The target is protein YhgI from Vibrio cholerae.

Target sequence: MQHLLQCTAEQASDLLMRAEQEVKQSASLYDFTSQLRSLSQTQRFELIKAMWEVANADGTIDPLEDAVIRKAAELLYVDHSQFIRAKLMAADKHQSPE

Starting binder sequence: MSEREREEELLERLFREAVRDFLRGMTEMERRMRRPRRVLREFGPEDPEIRRSIKRDFLREVVAEHVEEIRASAREIREYFERRERLRRAQ

The predicted pose of the binder on its target:
């Protein structure tokens, strides 16, 4: 970001706000899942299921982890029924319905 | 156990590690960005420009610490699926 010469306080504030937004966008879940959008639907399901399996490894799921997995599934267009199925399959170690 | 089966087992372990790193990195970034923002909003300096500057510097620090690790783990996940497909086609 360039320093502003002779800019009003409002103009400086607007430029800083825009720079902050650009940083937030580059650190977003949308950006982090971007290279995974080349995966097939089956591969996306496998990934979401693996995330639940990792999250369940300690026997409890951190609520923030739960929210992150939900958002990742949304950004990868895994529909809600498959998202729930993946979560249930990861919790049930006796079955592999696939 | 064949050499192919051993290789597939190793790839699966690396995949699970990459998934763990990806999930925990994203979760930790979300956790670190939520709490300090709330504290700054509630208890930080009154001057709006000072508040914005502190927040900007904090976001830059968080981005520098976490983003490349998360992107690397996402790349490893994608590469796992690509490699598995190549091995399947080689059969």
């Amino acid at each position: 970001m360039q320093h502003l010469l002779q800019c009003t306080a409002e103009q400086a504030s607007d430029l800083l706000m825009r720079a902050e937004q650009e940083v937030k966008q580059s650190a977003s879940l949308y950006d982090f899942t971007s290279q995974l959008r080349s995966l097939s639907q089956t591969q996306r399901f496998e990934l979401i299921k693996a995330m639940w399996e990792v999250a369940n490894a300690d026997g409890t799921i951190d609520p923030l982890e739960d929210a992150v997995i939900r958002k990742a599934a949304e950004l990868l267009y895994v529909d809600h029924s498959q998202f729930i199925r993946a979560k249930l399959m990861a919790a049930d170690k006796h079955q592999s319905p696939e | 156990m064949s050499e192919r089966e051993r290789e597939e087992e190793l790839l699966e372990r690396l995949f699970r590690e990459a998934v763990r790193d990806f999930l925990r990195g994203m979760t930790e970034m979300e956790r670190r960005m939520r709490r300090p923002r709330r504290v700054l909003r509630e208890f930080g300096p009154e001057d709006p420009e000072i508040r914005r500057s502190i927040k900007r510097d904090f976001l830059r620090e968080v981005v520098a610490e976490h983003v490349e690790e998360i992107r690397a783990s996402a790349r490893e996940i994608r590469e796992y699926f690509e490699r598995r497909e190549r091995l399947r086609r080689a059969q």

All structures and binding effects described here are computational predictions, and none has been measured experimentally.

## Positions 20 and 78

The first variant has tyrosine in place of binder Arg20, which rests against target Val54, and threonine in place of Arg78, which lies along target Gln35 and hydrogen bonds to it. The predicted consequence is weakened binding, so the starting design remains the current lead. Tyr20 still meets Val54, but Thr78 only grazes the target around Gln35, and the binder shifts. Threonine may be too short to supply the hydrogen bond, although the two substitutions cannot be judged separately.

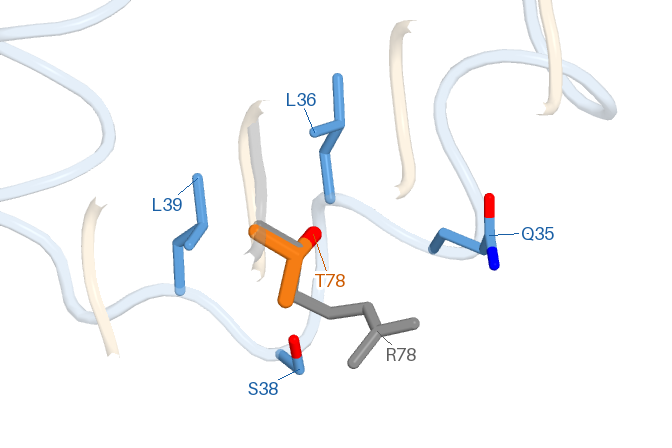
Threonine in place of Arg78 near target Gln35, Leu36, Ser38 and Leu39, with the old side chain gray, the new one orange and target residues blue. These views use one predicted model apiece and draw its polar contacts as dashes; the text counts only contacts that most of the models share.

## Position 15

Leucine is tried in place of Phe15, which sits against target Leu47 and Ala50 from the binder's first helix. The computed change in binding is negligible, and the current lead stands. Leu15 scarcely reaches Ala50, and binder Arg16 loses its salt bridge to target Glu53. In the shifted pose, however, binder Phe81 picks up Leu47, which may help compensate for the missing ring.

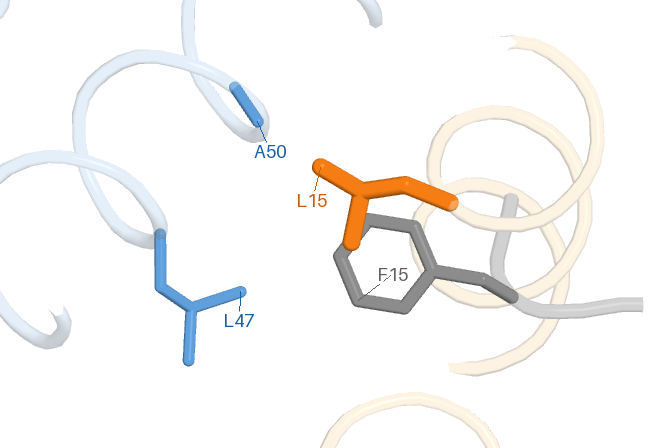
Leucine in place of Phe15, with target Leu47 and Ala50.

## Position 22

Glycine in place of binder Phe22 removes a ring that touches target Phe32, Leu36 and Met51. Set against the current lead, this variant is predicted to be a roughly equivalent binder, and it is not adopted. Gly22 makes no lasting contact, while the binder moves and brings its Ile77 against Phe32. Such tolerance is surprising for so large a hydrophobic side chain, and the contacts do not fully explain it.

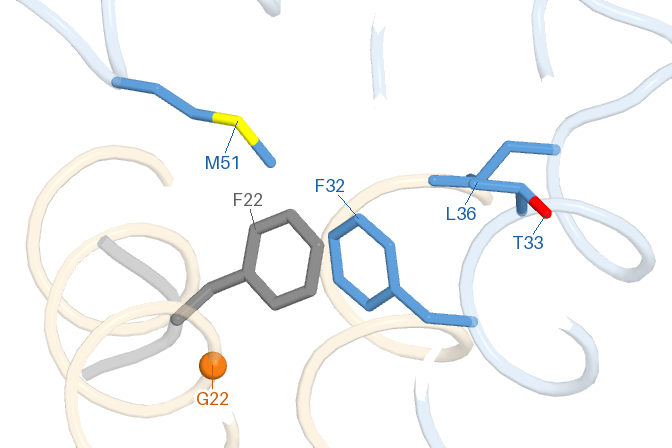
Glycine in place of Phe22, with target Phe32, Thr33, Leu36 and Met51.

## Positions 23 and 31

This variant combines arginine in place of binder Leu23 with methionine in place of Arg31. Leu23 nestles among target Ala55, Val68 and Ile69, while Arg31 forms a salt bridge with target Asp62 and leans on Leu64. Introducing the pair sharply lowers predicted affinity, and both are discarded. No reliable bound arrangement emerges, so the new contacts are unknown. Placing a charge in a nonpolar site and removing a salt bridge are both plausible causes.

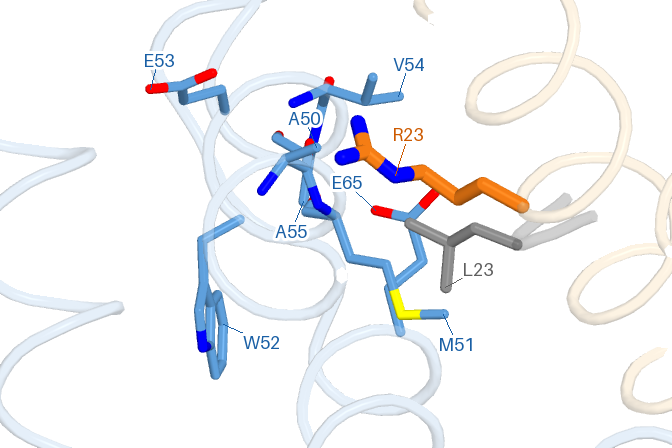
Arginine in place of Leu23, overlaid on the earlier design's pose, with target Ala50 through Ala55 and Glu65.

## Positions 78 and 81

On the binder's second helix, tyrosine goes in place of Arg78, the partner of target Gln35, and serine in place of Phe81, which covers target Leu39, Gln43 and Glu46. With these applied, binding is expected to weaken greatly, and the current lead is kept. Both new residues touch Leu39, and the Ser81 backbone hydrogen bonds to Gln43, but the binder shifts and its Arg71 loses a salt bridge to target Asp31. Serine probably cannot replace the ring's broad surface, though tyrosine may share the blame.

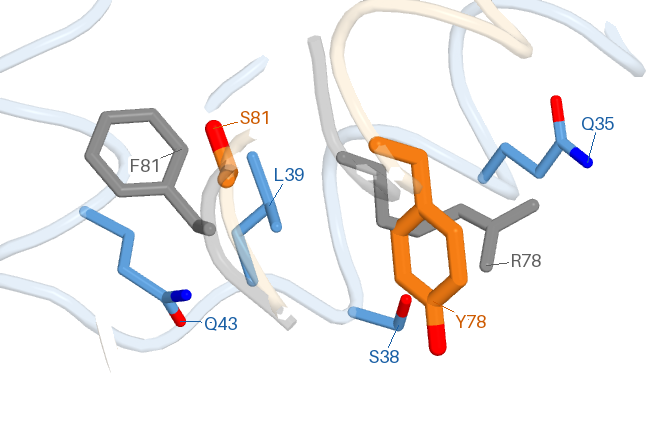
Serine in place of Phe81 and tyrosine in place of Arg78, with the old binder overlaid on the new pose, near target Gln35, Ser38, Leu39 and Gln43.

## Position 30

Binder Glu30 lies against target Leu64, and this variant has leucine in its place. The modelled consequence is preserved binding, which leaves the current lead unchanged. Leu30 keeps Leu64 and adds target Leu16, as suits a nonpolar side chain. The pose shifts, however, and binder Val67 parts from target Ala27, among other exchanges, so gains and losses may simply cancel.

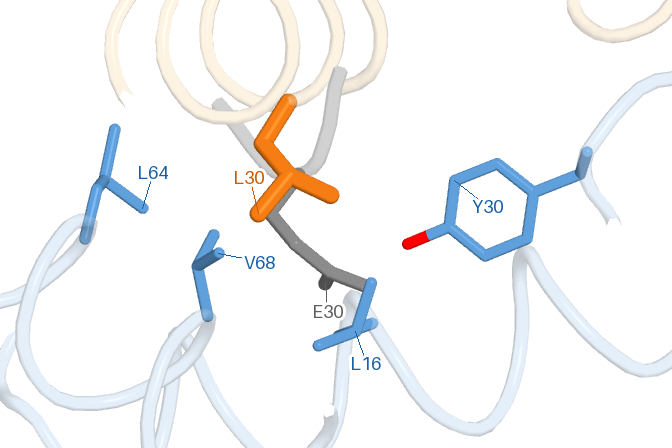
Leucine in place of Glu30, with the old binder overlaid on the new pose, near target Leu16, Tyr30, Leu64 and Val68.

## Positions 19 and 22

Leucine is introduced both in place of binder Val19, which touches target Ala50, Met51 and Val54, and in place of Phe22, which touches target Phe32, Leu36 and Met51. The predicted change in binding is a decrease, and neither substitution is retained. Both leucines miss Met51, Leu22 also misses Leu36, and binder Met26 comes away from Phe32. Since glycine at 22 is tolerated, crowding by the larger residue at 19 is a reasonable suspicion, but it is not tested alone.

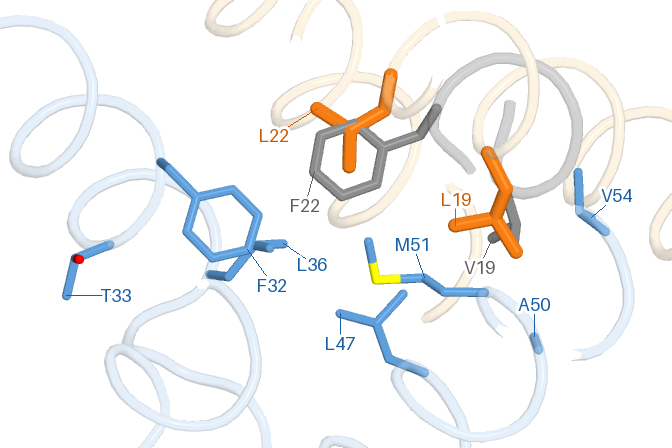
Leucine in place of both Val19 and Phe22, with target residues including Phe32, Leu36, Ala50, Met51 and Val54.

## Positions 27 and 70

Here the binder has valine in place of Thr27, which meets target Leu64 and Glu65, and tyrosine in place of Ile70, which meets target Phe32. Compared with the current lead, the variant is computed to bind about equally well and does not replace it. Val27 keeps the old partners and adds target Val68, while Tyr70 stays on Phe32. Both sites seem to accept these side chains, though any benefit may be offset as binder Met26 slides off target Leu29 and Phe32.

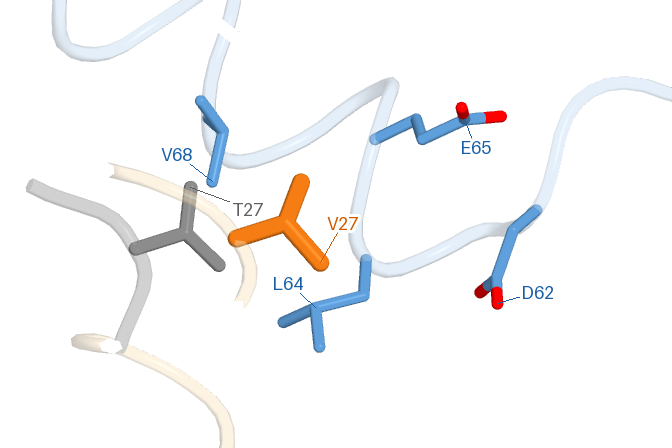
Valine in place of Thr27, with target Asp62, Leu64, Glu65 and Val68.

## Position 23

Arginine in place of binder Leu23 is now examined alone, at the site formed by target Ala55, Val68 and Ile69. Introducing it greatly lowers the predicted affinity, and the current lead stays. Again the binder finds no dependable pose. This substitution therefore suffices for a large loss even with Arg31 intact, probably because a long, charged side chain cannot shed its water and fit among these nonpolar residues.

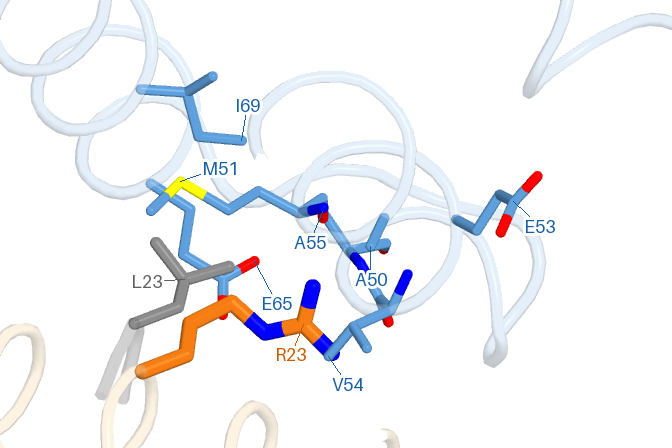
Arginine in place of Leu23, overlaid on the earlier design's pose, with target residues including Val54, Ala55, Glu65 and Ile69.

## Position 81

The next variant has only glycine in place of binder Phe81, whose ring spans target Leu39, Gln43 and Glu46. When this is applied, the modelled interaction becomes much weaker, so phenylalanine is kept. Gly81 offers just a backbone hydrogen bond to Gln43, and the binder shifts, separating its Phe15 from target Ala50. Together with the serine variant, this suggests that the ring anchors this end of the second helix, although glycine may also destabilize the helix itself.

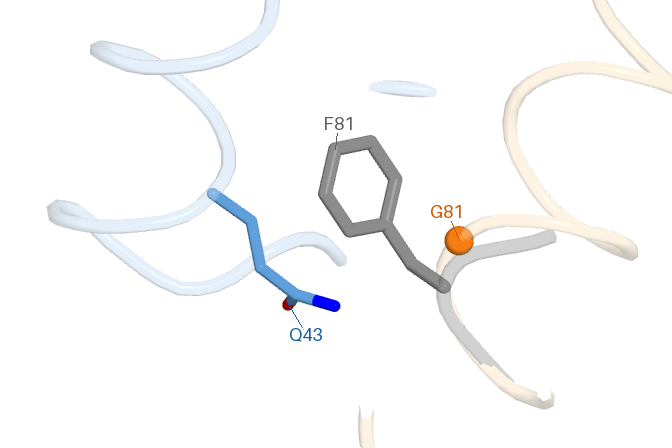
Glycine in place of Phe81, with the old binder overlaid on the new pose, beside target Gln43.

## Positions 74 and 81

Glycine in place of binder Ala74, which touches target Gln35, is paired with tyrosine in place of Phe81, the neighbour of target Leu39, Gln43 and Glu46. Weakened binding is the predicted consequence, and the pair is set aside. Gly74 only brushes the target. Tyr81 keeps Leu39 and Gln43 and hydrogen bonds to the Gln43 backbone, but loses Glu46. The retained ring may explain why the loss is milder than with glycine at 81, and either substitution could account for the decline that remains.

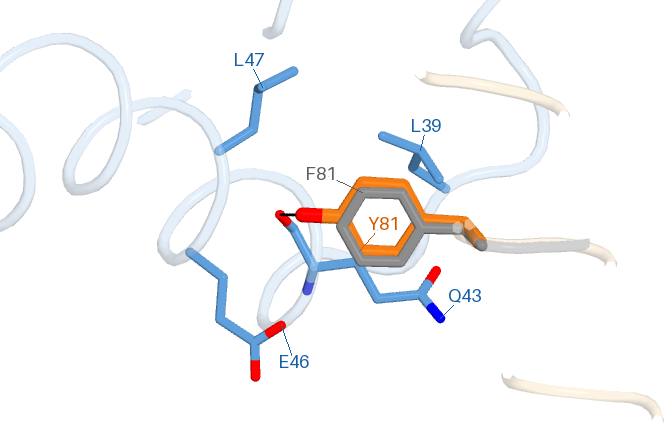
Tyrosine in place of Phe81, with target Leu39, Gln43, Glu46 and Leu47.

## Position 74

Histidine in place of binder Ala74 puts a ring where a methyl group meets target Gln35. The computed change in binding is a large decrease, and alanine stays in the current lead. No trustworthy pose is obtained, so the cause must be inferred. The second helix probably runs too close to the target here to leave room for histidine.

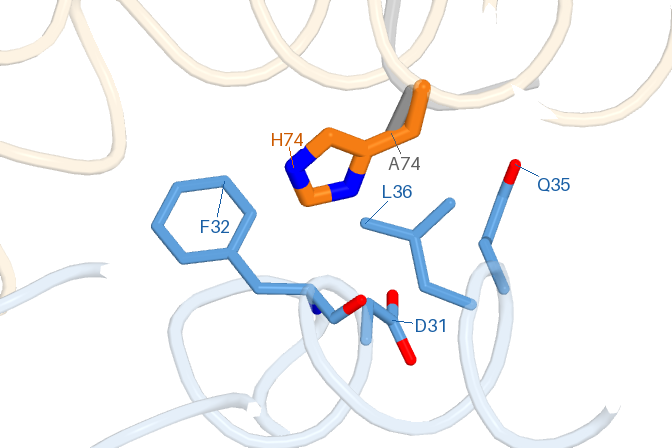
Histidine in place of Ala74, with target Asp31, Phe32, Gln35 and Leu36.

## Position 78

This variant carries glutamine in place of binder Arg78, which lies along target Gln35 and hydrogen bonds to it. Set against the current lead, it is predicted to be a stronger binder, and it becomes the new lead. Gln78 hydrogen bonds to the Gln35 backbone and to target Ser38, and a shift brings binder Ala74 against target Leu36. A neutral amide of intermediate length seems well matched to these polar groups. Neither threonine nor tyrosine makes such bonds in the earlier paired variants.

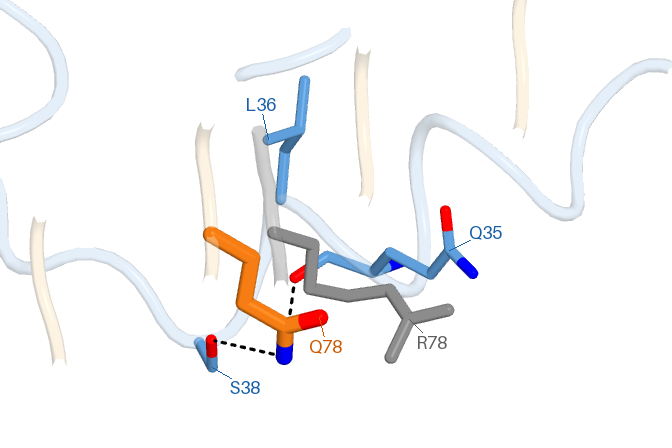
Glutamine in place of Arg78, with target Gln35, Leu36 and Ser38.

## Positions 52 and 59

With Gln78 carried forward, the binder receives lysine in place of Arg52, which lies near the similarly charged target Arg18, and methionine in place of Leu59, which now touches target Ala19. Introducing them leaves predicted affinity about the same, and neither is kept. Lys52 skims target Glu22, Met59 has no steady partner, and binder Glu49 gains a salt bridge with Arg18. These peripheral exchanges apparently balance or matter little.

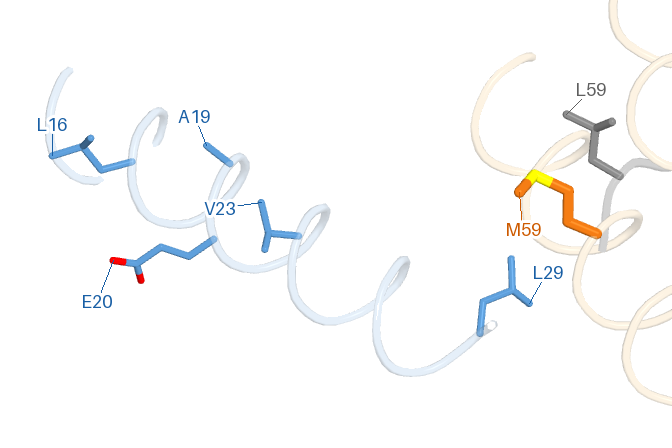
Methionine in place of Leu59, with target Leu16, Ala19, Glu20, Val23 and Leu29.

## Positions 26 and 68

Leucine goes in place of binder Met26, which contacts target Phe32 and Val68, and proline in place of binder Glu68, which has no persistent target contact. With both applied, binding is expected to strengthen, and this variant becomes the current lead. Leu26 keeps the same partners and Pro68 remains without any, but binder Met33 and Val62 now meet target Leu29, and binder Val63 meets target Ser28. Leucine may fit more snugly, or proline may bend the second helix toward the target. Neither can be credited alone.

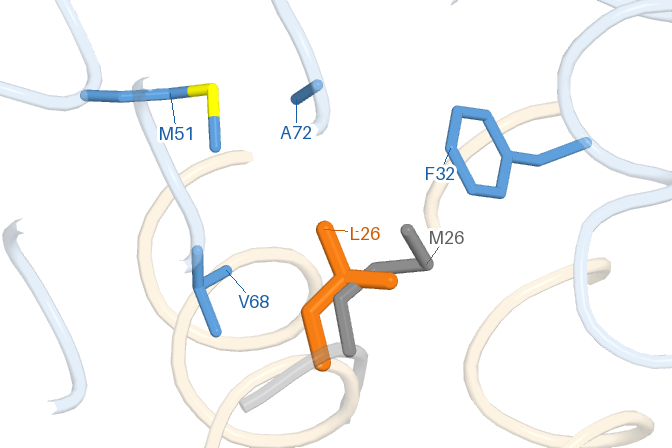
Leucine in place of Met26, with the old binder overlaid on the new pose, near target Phe32, Met51, Val68 and Ala72.

## Positions 23 and 74

The current lead is given lysine in place of Leu23, now against target Ala55, Glu65 and Ile69, and histidine in place of Ala74, now against target Leu36. The predicted consequence is severely weakened binding, and both are rejected. The binder adopts a different pose, with Lys23 at target Gln43 and His74 against target Leu36 and Tyr77. This fits the earlier signs that charge at 23 and bulk at 74 are poorly accommodated, though their shares cannot be separated.

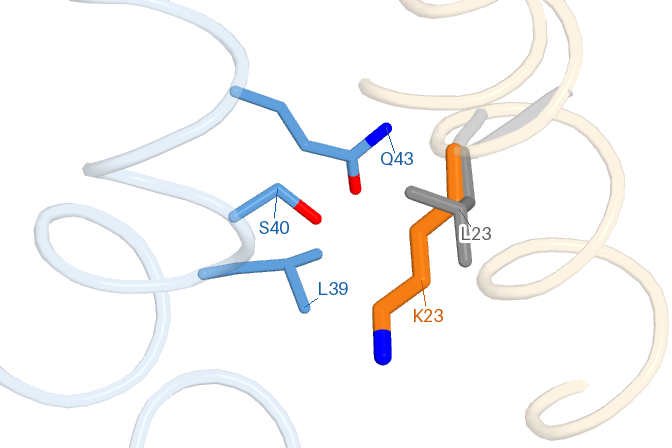
Lysine in place of Leu23, with the old binder overlaid on the new pose, near target Leu39, Ser40 and Gln43.

## Position 57

Arginine in place of binder Asp57 reverses the charge of a residue with no regular target contact. The computed change in binding is essentially nil, and the current lead is retained. Arg57 likewise finds no partner, so the position is probably too far from the target for its charge to matter.

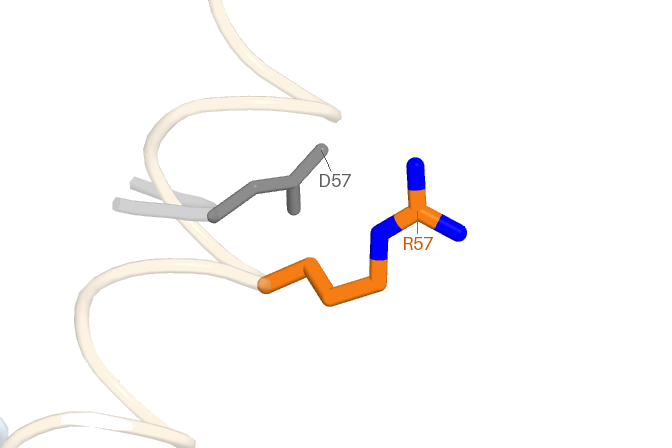
Arginine in place of Asp57, with no target residue close enough to be drawn.

## What the predictions favor

The best design overall has leucine in place of Met26, proline in place of Glu68 and glutamine in place of Arg78. It is predicted to bind more strongly than the starting design, and its interface is modelled with confidence.

Final binder sequence: MSEREREEELLERLFREAVRDFLRGLTEMERRMRRPRRVLREFGPEDPEIRRSIKRDFLREVVAEHVPEIRASAREIQEYFERRERLRRAQ

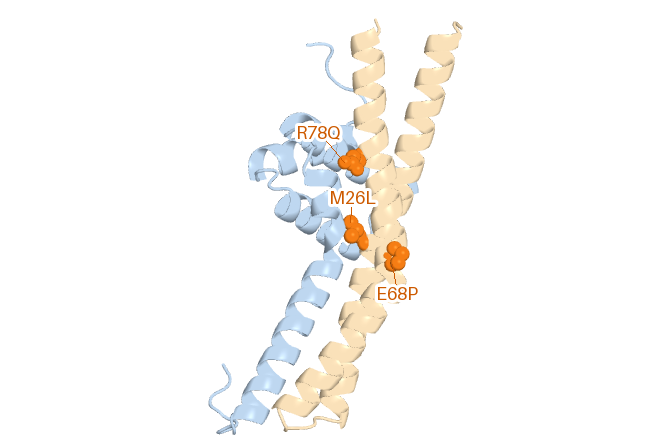
The whole final complex, with the target pale blue, the binder pale orange and the side chains that differ from the start as orange spheres.

Against this target, the predictions favor a nonpolar core on the binder's first helix. Leu23 sits by target Ala55 and Ile69, flanked by Val19 on target Ala50, Met51 and Val54, and by Leu26 on target Phe32 and Val68. The support for Leu26 comes only in combination with Pro68. On the second helix, they favor a small alanine at 74 against target Leu36, glutamine at 78 to hydrogen bond with the target's Gln35 backbone, and phenylalanine at 81 across target Leu39, Gln43 and Glu46. Salt bridges border this core, including those from binder Arg16, Arg31, Arg71 and Arg84 to target Glu53, Asp62, Asp31 and Glu46, respectively, though none is tested in isolation.

Binder positions 15, 22, 27, 30, 52, 57, 59 and 70 accept at least one substitution with little predicted effect. The changes to avoid, on these predictions, are a positive charge at 23, a bulky side chain at 74 and loss of the aromatic ring at 81.